Engineer: The target is the FAD assembly factor SdhE from Liberibacter, or possibly one domain of it: MKKNMNLQCRKIVYRCWRRGTREMDLILGSFVDHFILELSSVELTMLESIIEEDDSNLFKWFTGMEKPPEYLRTPIFKKIYDYYSNNLDRKNMLGSLQ

The starting design is an 89-residue minibinder: PSEELILKIVKQAWRIVEKAKSEAEATREIKRLLKRYNPDASDKDAETLARTLAELIIEARKEGKSAEELLRSYKKLFRAAFKVVLGNQ

Folding the sequences together gives this model.
Amino acid sequence: MKKNMNLQCRKIVYRCWRRGTREMDLILGSFVDHFILELSSVELTMLESIIEEDDSNLFKWFTGMEKPPEYLRTPIFKKIYDYYSNNLDRKNMLGSLQ
Amino acid sequence: PSEELILKIVKQAWRIVEKAKSEAEATREIKRLLKRYNPDASDKDAETLARTLAELIIEARKEGKSAEELLRSYKKLFRAAFKVVLGNQ
């Protein structure tokens, strides 16, 4: 139950669900829906830097099509990548379209 | 915190990683280091920064990088993270 989120968290969740593509909504939005209340202030600050990047670049990085630039190769980036890659329900949903 | 202070702390963390037998051990020791610089630091934020430093230093060492090169690569991230943990020192 995600109640009483502070302003920073609410802004981050909002931005993650209002991307320019559905795929980026699912990658970032589902991550923050699951993790936002567990993230430290340090992690929130790092996440803000990631969500400011362009959606086309983020998509290529999070799907493994390209490596992210070095300054984004951080534990929080890996956490998003791993969640997206290893979320069985989301993988099953995407894979069932085969 | 100044870039000079951040580099000093990164070098201390680098020596901790060099001596540690595991990433978990490195993280614990780096957290103690950060708490020595700011005893009032949030436990969760100090833990997060310590883990980040341990992971990034381990990777930088595999790539043959120096502490200075690591700070250069992550300058913006470290300034933001160290500000959270140490304040505006």
């Amino acid at each position: 139950m995600k109640k009483n989120m502070n302003l920073q968290c609410r802004k981050i969740v909002y931005r993650c669900w209002r991307r320019g593509t559905r795929e980026m909504d699912l990658i970032l939005g589902s991550f923050v829906d699951h993790f936002i209340l567990e993230l430290s202030s340090v992690e929130l600050t790092m996440l803000e830097s990631i969500i400011e990047e362009d959606d086309s670049n983020l998509f290529k990085w999070f799907t493994g099509m390209e490596k992210p630039p070095e300054y984004l190769r951080t534990p929080i980036f890996k956490k998003i990548y791993d969640y997206y890659s290893n979320n069985l329900d989301r993988k099953n949903m995407l894979g069932s379209l085969q | 915190p100044s870039e000079e202070l951040i580099l000093k702390i990164v070098k201390q963390a680098w020596r901790i990683v060099e001596k540690a037998k595991s990433e978990a051990e490195a993280t614990r020791e780096i957290k103690r280091l950060l708490k020595r610089y700011n005893p009032d630091a949030s436990d969760k934020d100090a833990e997060t920064l310590a883990r980040t430093l341990a992971e990034l230093i381990i990777e930088a060492r595999k790539e043959g990088k120096s502490a200075e090169e690591l700070l250069r690569s992550y300058k913006k991230l470290f300034r933001a993270a160290f500000k959270v943990v140490l304040g505006n020192q």

Where do they meet?

Analyst: Binder helices 3 and 4 and the loop between them face two target stretches, Leu37 to Met46 and Glu70 to Pro75. All structures and binding effects here are computed, not measured. Each variant is compared with the best design so far, the template.

Engineer: Summarise what D45N does to binding.

Analyst: Predicted binding is reduced. Binder Asp45, on helix 3, hydrogen-bonds to the backbone of target Ser41 and Val42, and asparagine keeps those contacts. Those residues begin a helix, where exposed amides favor a negative partner, so the lost charge probably matters.

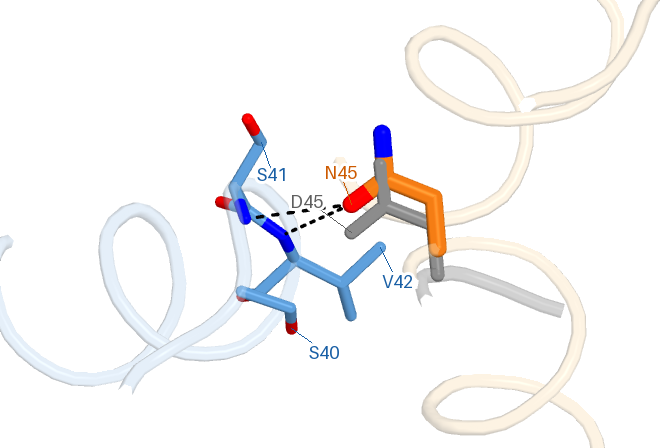
D45N near target Ser40, Ser41 and Val42, with the old side chain gray, the new one orange and target residues blue. These views use one predicted model apiece and draw its polar contacts as dashes; the description keeps to bonds found in a majority of the models.

Engineer: Which direction does binding move with D45S?

Analyst: Sharply downward, in the prediction. No reliable arrangement of the complex emerges. Serine is neutral and may be too short to reach the target backbone.

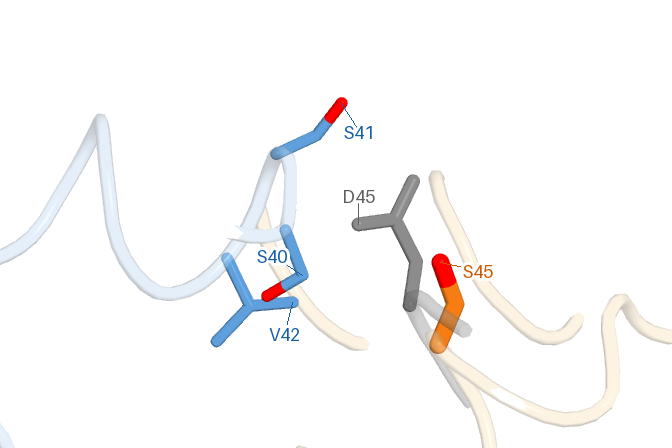
D45S near target Ser40, Ser41 and Val42.

Engineer: True or false: D45Y binds less tightly than the template.

Analyst: True, it is predicted to bind far less tightly, and its placement is uncertain. A bulky neutral ring presumably cannot replace a compact carboxylate at the target helix's tip.

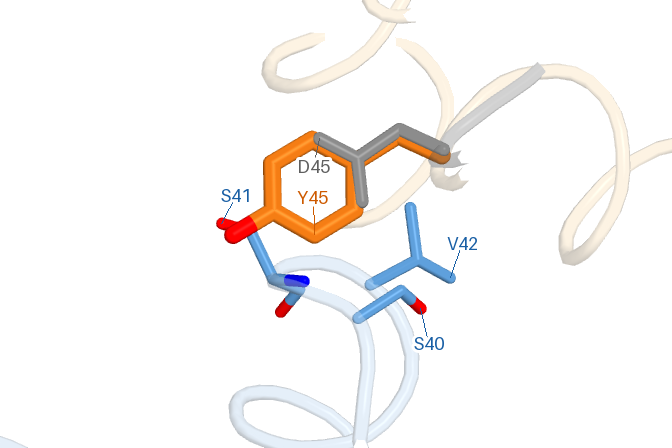
D45Y laid onto the template's pose, with target Ser40, Ser41 and Val42.

Engineer: Explain briefly how K65N changes binding.

Analyst: It severely erodes predicted binding. Lys65, in the binder's loop, forms a salt bridge with target Glu70. With asparagine the complex has no dependable geometry, plausibly because both reach and charge are gone.

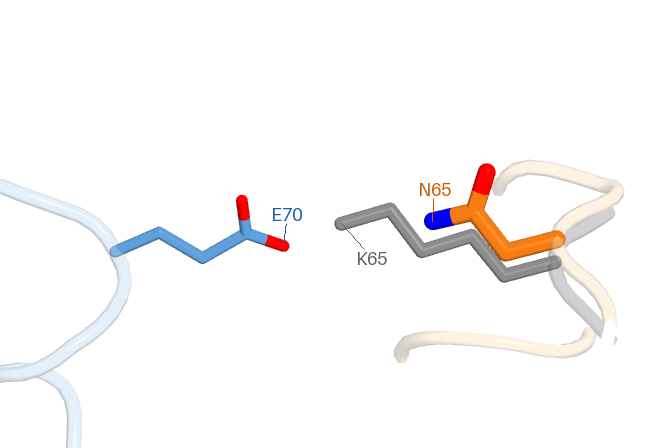
K65N beside target Glu70.

Engineer: What is the consequence of T48S?

Analyst: Enhanced predicted binding, so this becomes the template. On binder helix 3, serine, like threonine, hydrogen-bonds to target Ser40 and rests against Val42 and Glu43. Those contacts don't explain the gain, though shedding a methyl may let the hydroxyl settle more comfortably.

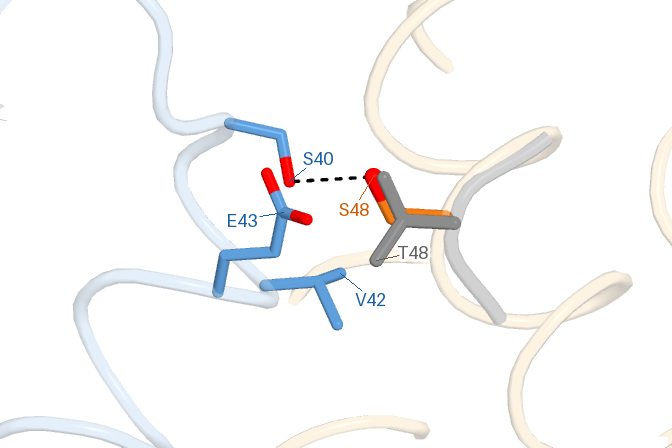
T48S with target Ser40, Val42 and Glu43.

Engineer: Which way does S48L move binding?

Analyst: Steeply downward, as modelled, with no trustworthy placement. Leucine lacks the hydroxyl that bonds to target Ser40, and probably crowds a spot that suits something small.

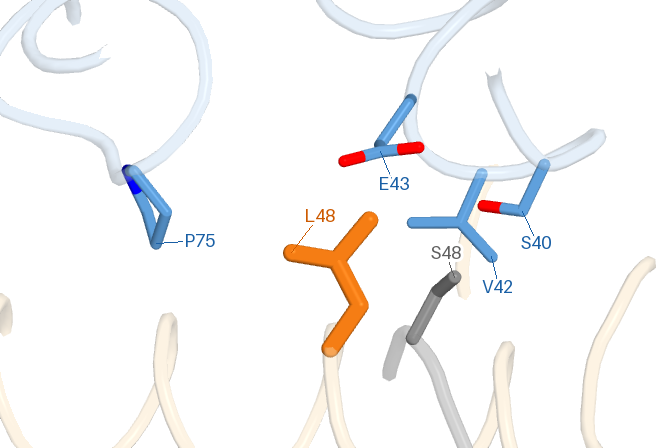
S48L with target Ser40, Val42, Glu43 and Pro75.

Engineer: True or false: S73G loosens binding.

Analyst: True, as predicted here. Ser73, on binder helix 4, lies against target Glu70 and hydrogen-bonds to it. Glycine gives up both contacts and only grazes target Tyr71. Its flexibility may also unsettle the helix.

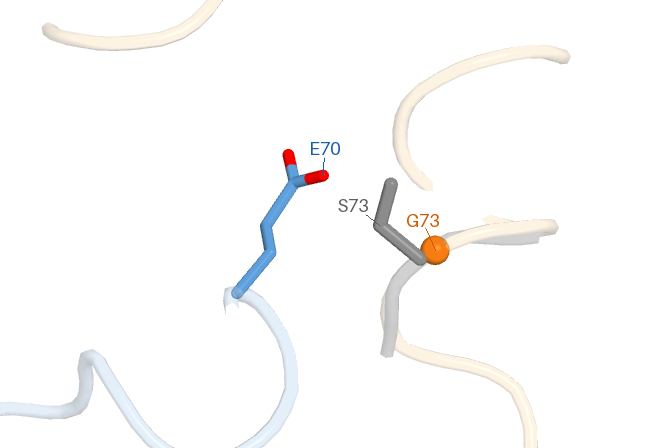
S73G beside target Glu70.

Engineer: How does Y74N affect binding?

Analyst: It erodes computed binding. Binder Tyr74 hydrogen-bonds to the backbone of target Glu70 and Arg73 and nestles against Glu70, Tyr71 and Thr74. Asparagine merely brushes Glu70 and Tyr71, and binder Ser73 loses its hold on Glu70 too. Binder Arg51 gains contact with target Pro75, apparently too little to replace the ring.

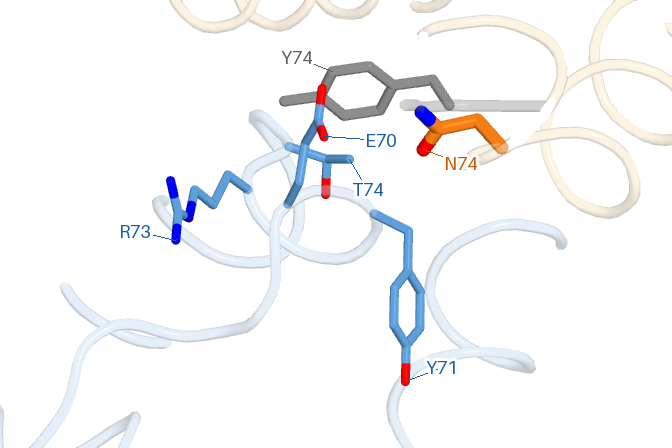
Y74N among target Glu70, Tyr71, Arg73 and Thr74.

Engineer: Sum up the effect of K65M.

Analyst: Greatly reduced predicted binding. Methionine has much of lysine's length but no charge, and hardly meets target Glu70. Binder Ser73 also loses Glu70, and binder Tyr74 its bond to target Arg73. Taken with K65N, this suggests the salt bridge steadies the neighboring contacts.

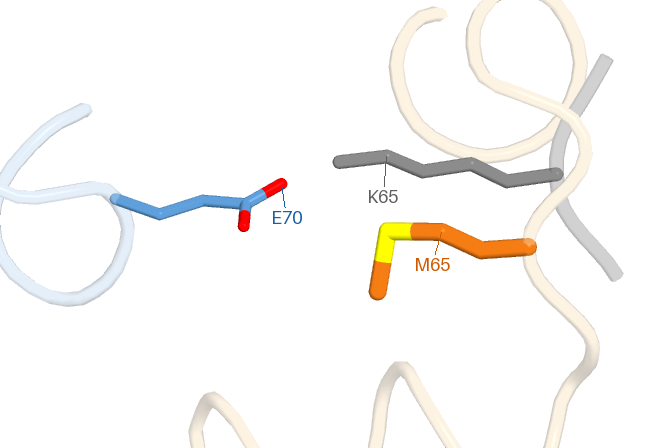
K65M beside target Glu70.

Engineer: Where does binding go with T52L?

Analyst: Downward, by the prediction. Thr52, on binder helix 3, sits against target Met46 and Pro75. Leucine keeps both and adds target Thr74, but binder Ser48 loses contact with target Glu43. The extra bulk may nudge the helix out of position.

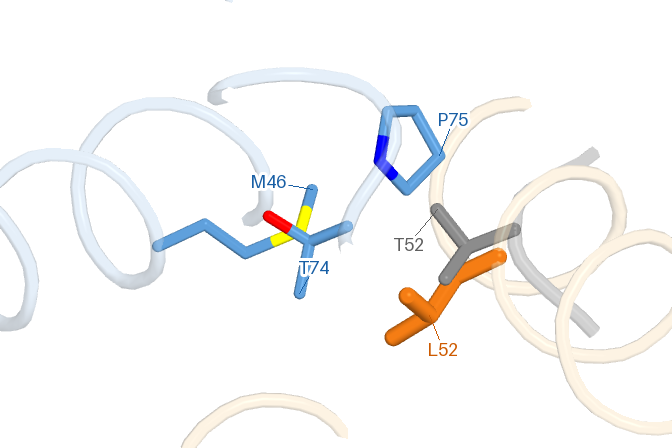
T52L with target Met46, Thr74 and Pro75.

Engineer: True or false: V84S binds less tightly than the template.

Analyst: True, by a large predicted margin. Val84, on binder helix 4, presses against target Ser41 and Val42. Serine trades that for a hydrogen bond to Ser41, while binder Lys44 gains one to the backbone of target Leu39. Such bonds compete with water and seem a poor substitute for nonpolar packing here.

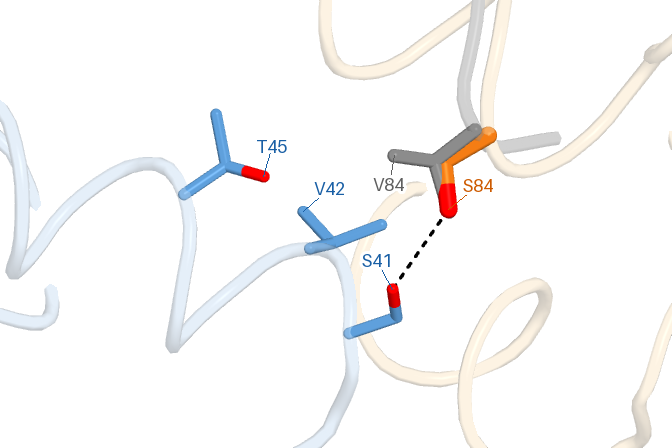
V84S with target Ser41, Val42 and Thr45.

Engineer: Explain how K44R changes binding.

Analyst: It leaves predicted binding about as is, so the template keeps lysine. On binder helix 3, either residue bonds to the backbone of target Glu38 and touches Ser40. Arginine swaps packing against target Leu39 for a bond to its backbone, seemingly an even trade.

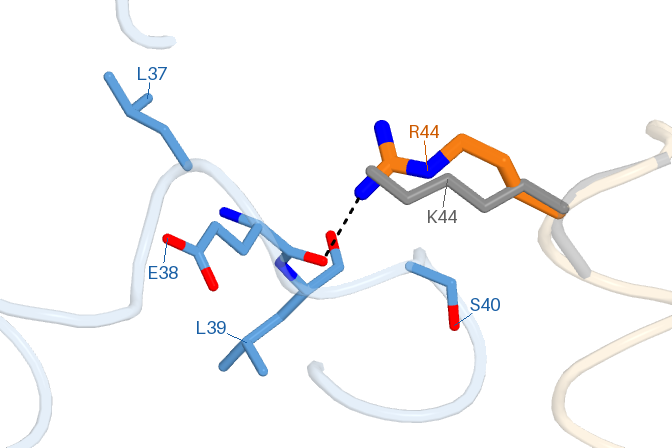
K44R with target Leu37, Glu38, Leu39 and Ser40.

Engineer: Summarise the result of E55D.

Analyst: Essentially unaltered predicted binding, and Glu55 stays on binder helix 3. Both acids lean on target Pro75, so that contact appears not to need the longer chain.

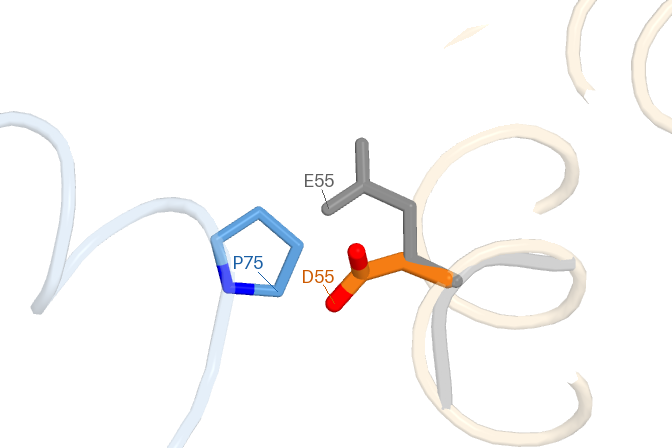
E55D beside target Pro75.

Engineer: Which direction does binding take with L71Q?

Analyst: Neither; the prediction stays roughly flat, and the change is not kept. Position 71 is on binder helix 4, but neither side chain makes lasting contact with the target.

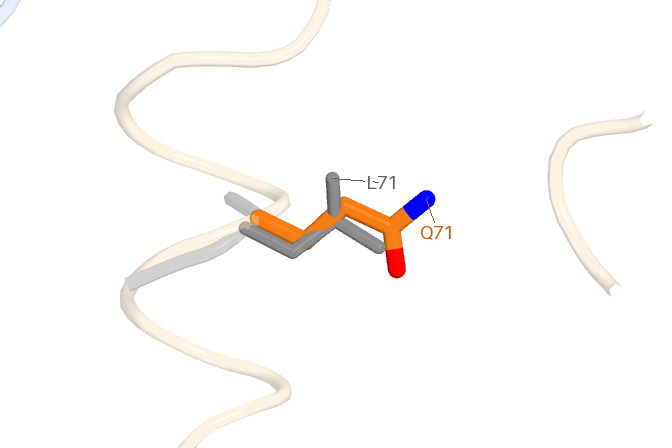
L71Q, with no target residue close enough to draw.

Engineer: True or false: K19A weakens binding.

Analyst: False; modelled binding is roughly equal, and lysine stays. This position on binder helix 1 doesn't consistently engage the target with either residue.

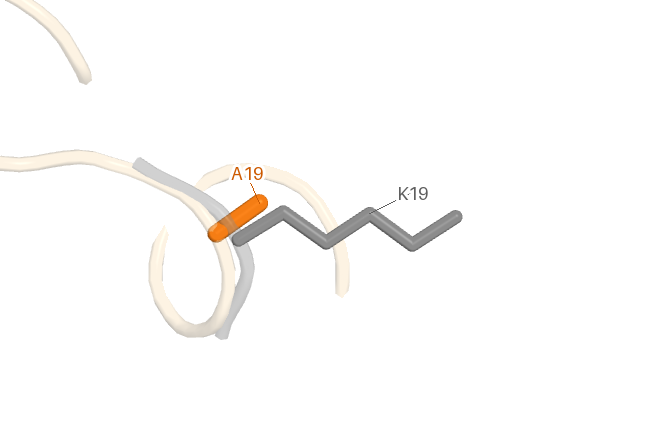
K19A, with no target residue near enough to show.

Engineer: Briefly, what does D45H do to binding?

Analyst: It badly erodes expected binding and leaves the docking uncertain. Histidine is bulkier than aspartate and, like asparagine, serine and tyrosine, lacks the negative charge that seems to suit the backbone of target Ser41 and Val42.

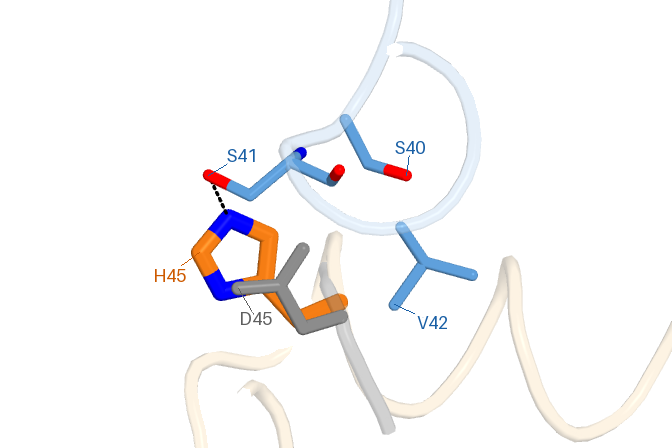
D45H near target Ser40, Ser41 and Val42.

Engineer: What is the binding consequence of L77T?

Analyst: Enhanced binding is predicted, and the change joins Ser48 in the template. Leu77, on binder helix 4, contacts target Met46 and Thr74, while threonine keeps only Met46. A lost contact doesn't explain a gain, but a smaller side chain may let the surfaces fit together better.

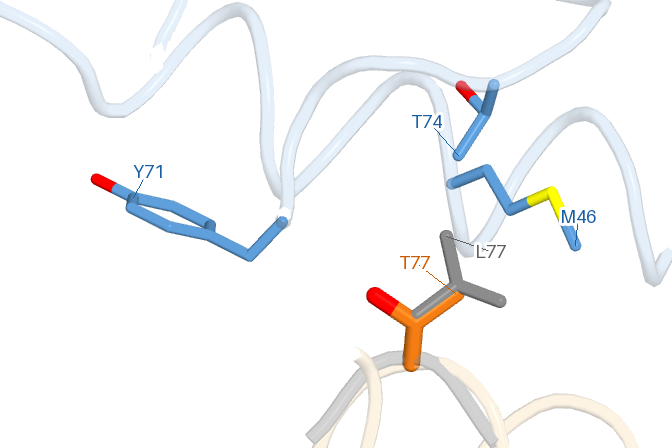
L77T with target Met46, Tyr71 and Thr74.

Engineer: Which way does binding move with V85R?

Analyst: Far downward, as computed. Val85, on binder helix 4, only skims target Val42, and arginine finds no stable partner. Binder Ser48 loses its packing against Val42, although binder Lys44 gains a bond to the backbone of target Leu39. A long, charged chain may disturb the fit around Val42.

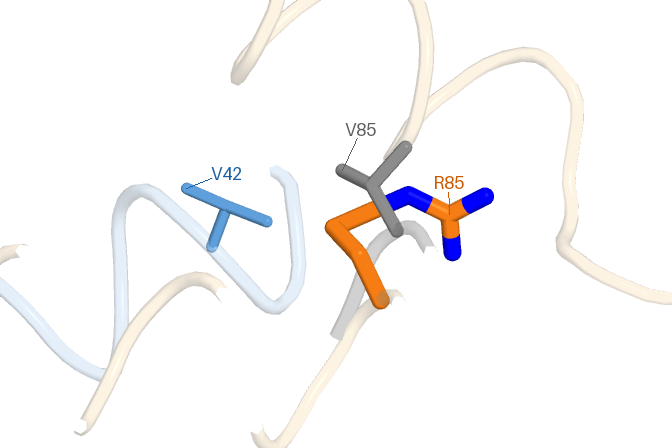
V85R beside target Val42.

Engineer: True or false: A81V binds less tightly than the template.

Analyst: False; it is predicted to bind more tightly, and it becomes the template. Ala81, on binder helix 4, scarcely reaches target Val42 and Met46, whereas valine fits against Val42 and Thr45. Filling that space appears to outweigh binder Thr52 losing contact with target Met46.

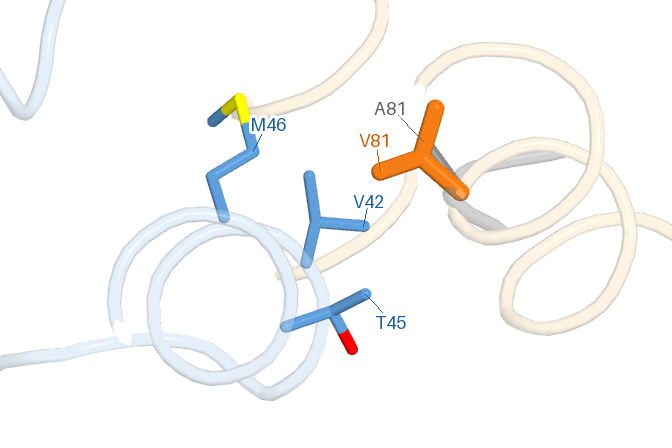
A81V with target Val42, Thr45 and Met46.

Engineer: Which design is best overall?

Analyst: The one carrying T48S, L77T and A81V, predicted to bind far better than the start: PSEELILKIVKQAWRIVEKAKSEAEATREIKRLLKRYNPDASDKDAESLARTLAELIIEARKEGKSAEELLRSYKKTFRAVFKVVLGNQ

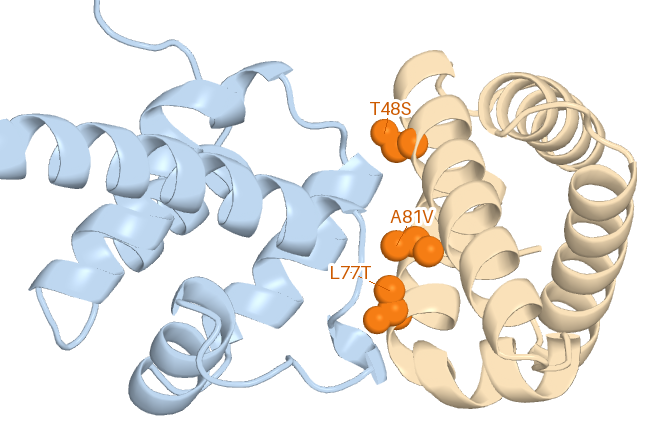
The final complex, with the target pale blue, the binder pale orange and side chains that differ from the start as orange spheres.

Engineer: What does this target want from a binder?

Analyst: The predictions favor two polar anchors. One is the binder's negative Asp45 at the backbone of target Ser41 and Val42, with the small Ser48 bonding to target Ser40. The other is the binder's positive Lys65 at target Glu70, supported by the hydroxyl of binder Ser73 and the ring and hydroxyl of Tyr74.

For packing, they favor modest side chains: valines at binder positions 81 and 84 around target Val42, and threonines at 52 and 77 against target Pro75 and Met46 respectively. Binder positions 44 and 55 tolerate the like-charged swaps tried, and 19 and 71 seem to matter little.

They disfavor removing either anchor's charge, trimming binder residues 73 or 74, putting leucine at 48, 52 or 77, and placing serine at 84 or arginine at 85. Added contacts appear to help only when the surrounding fit largely survives.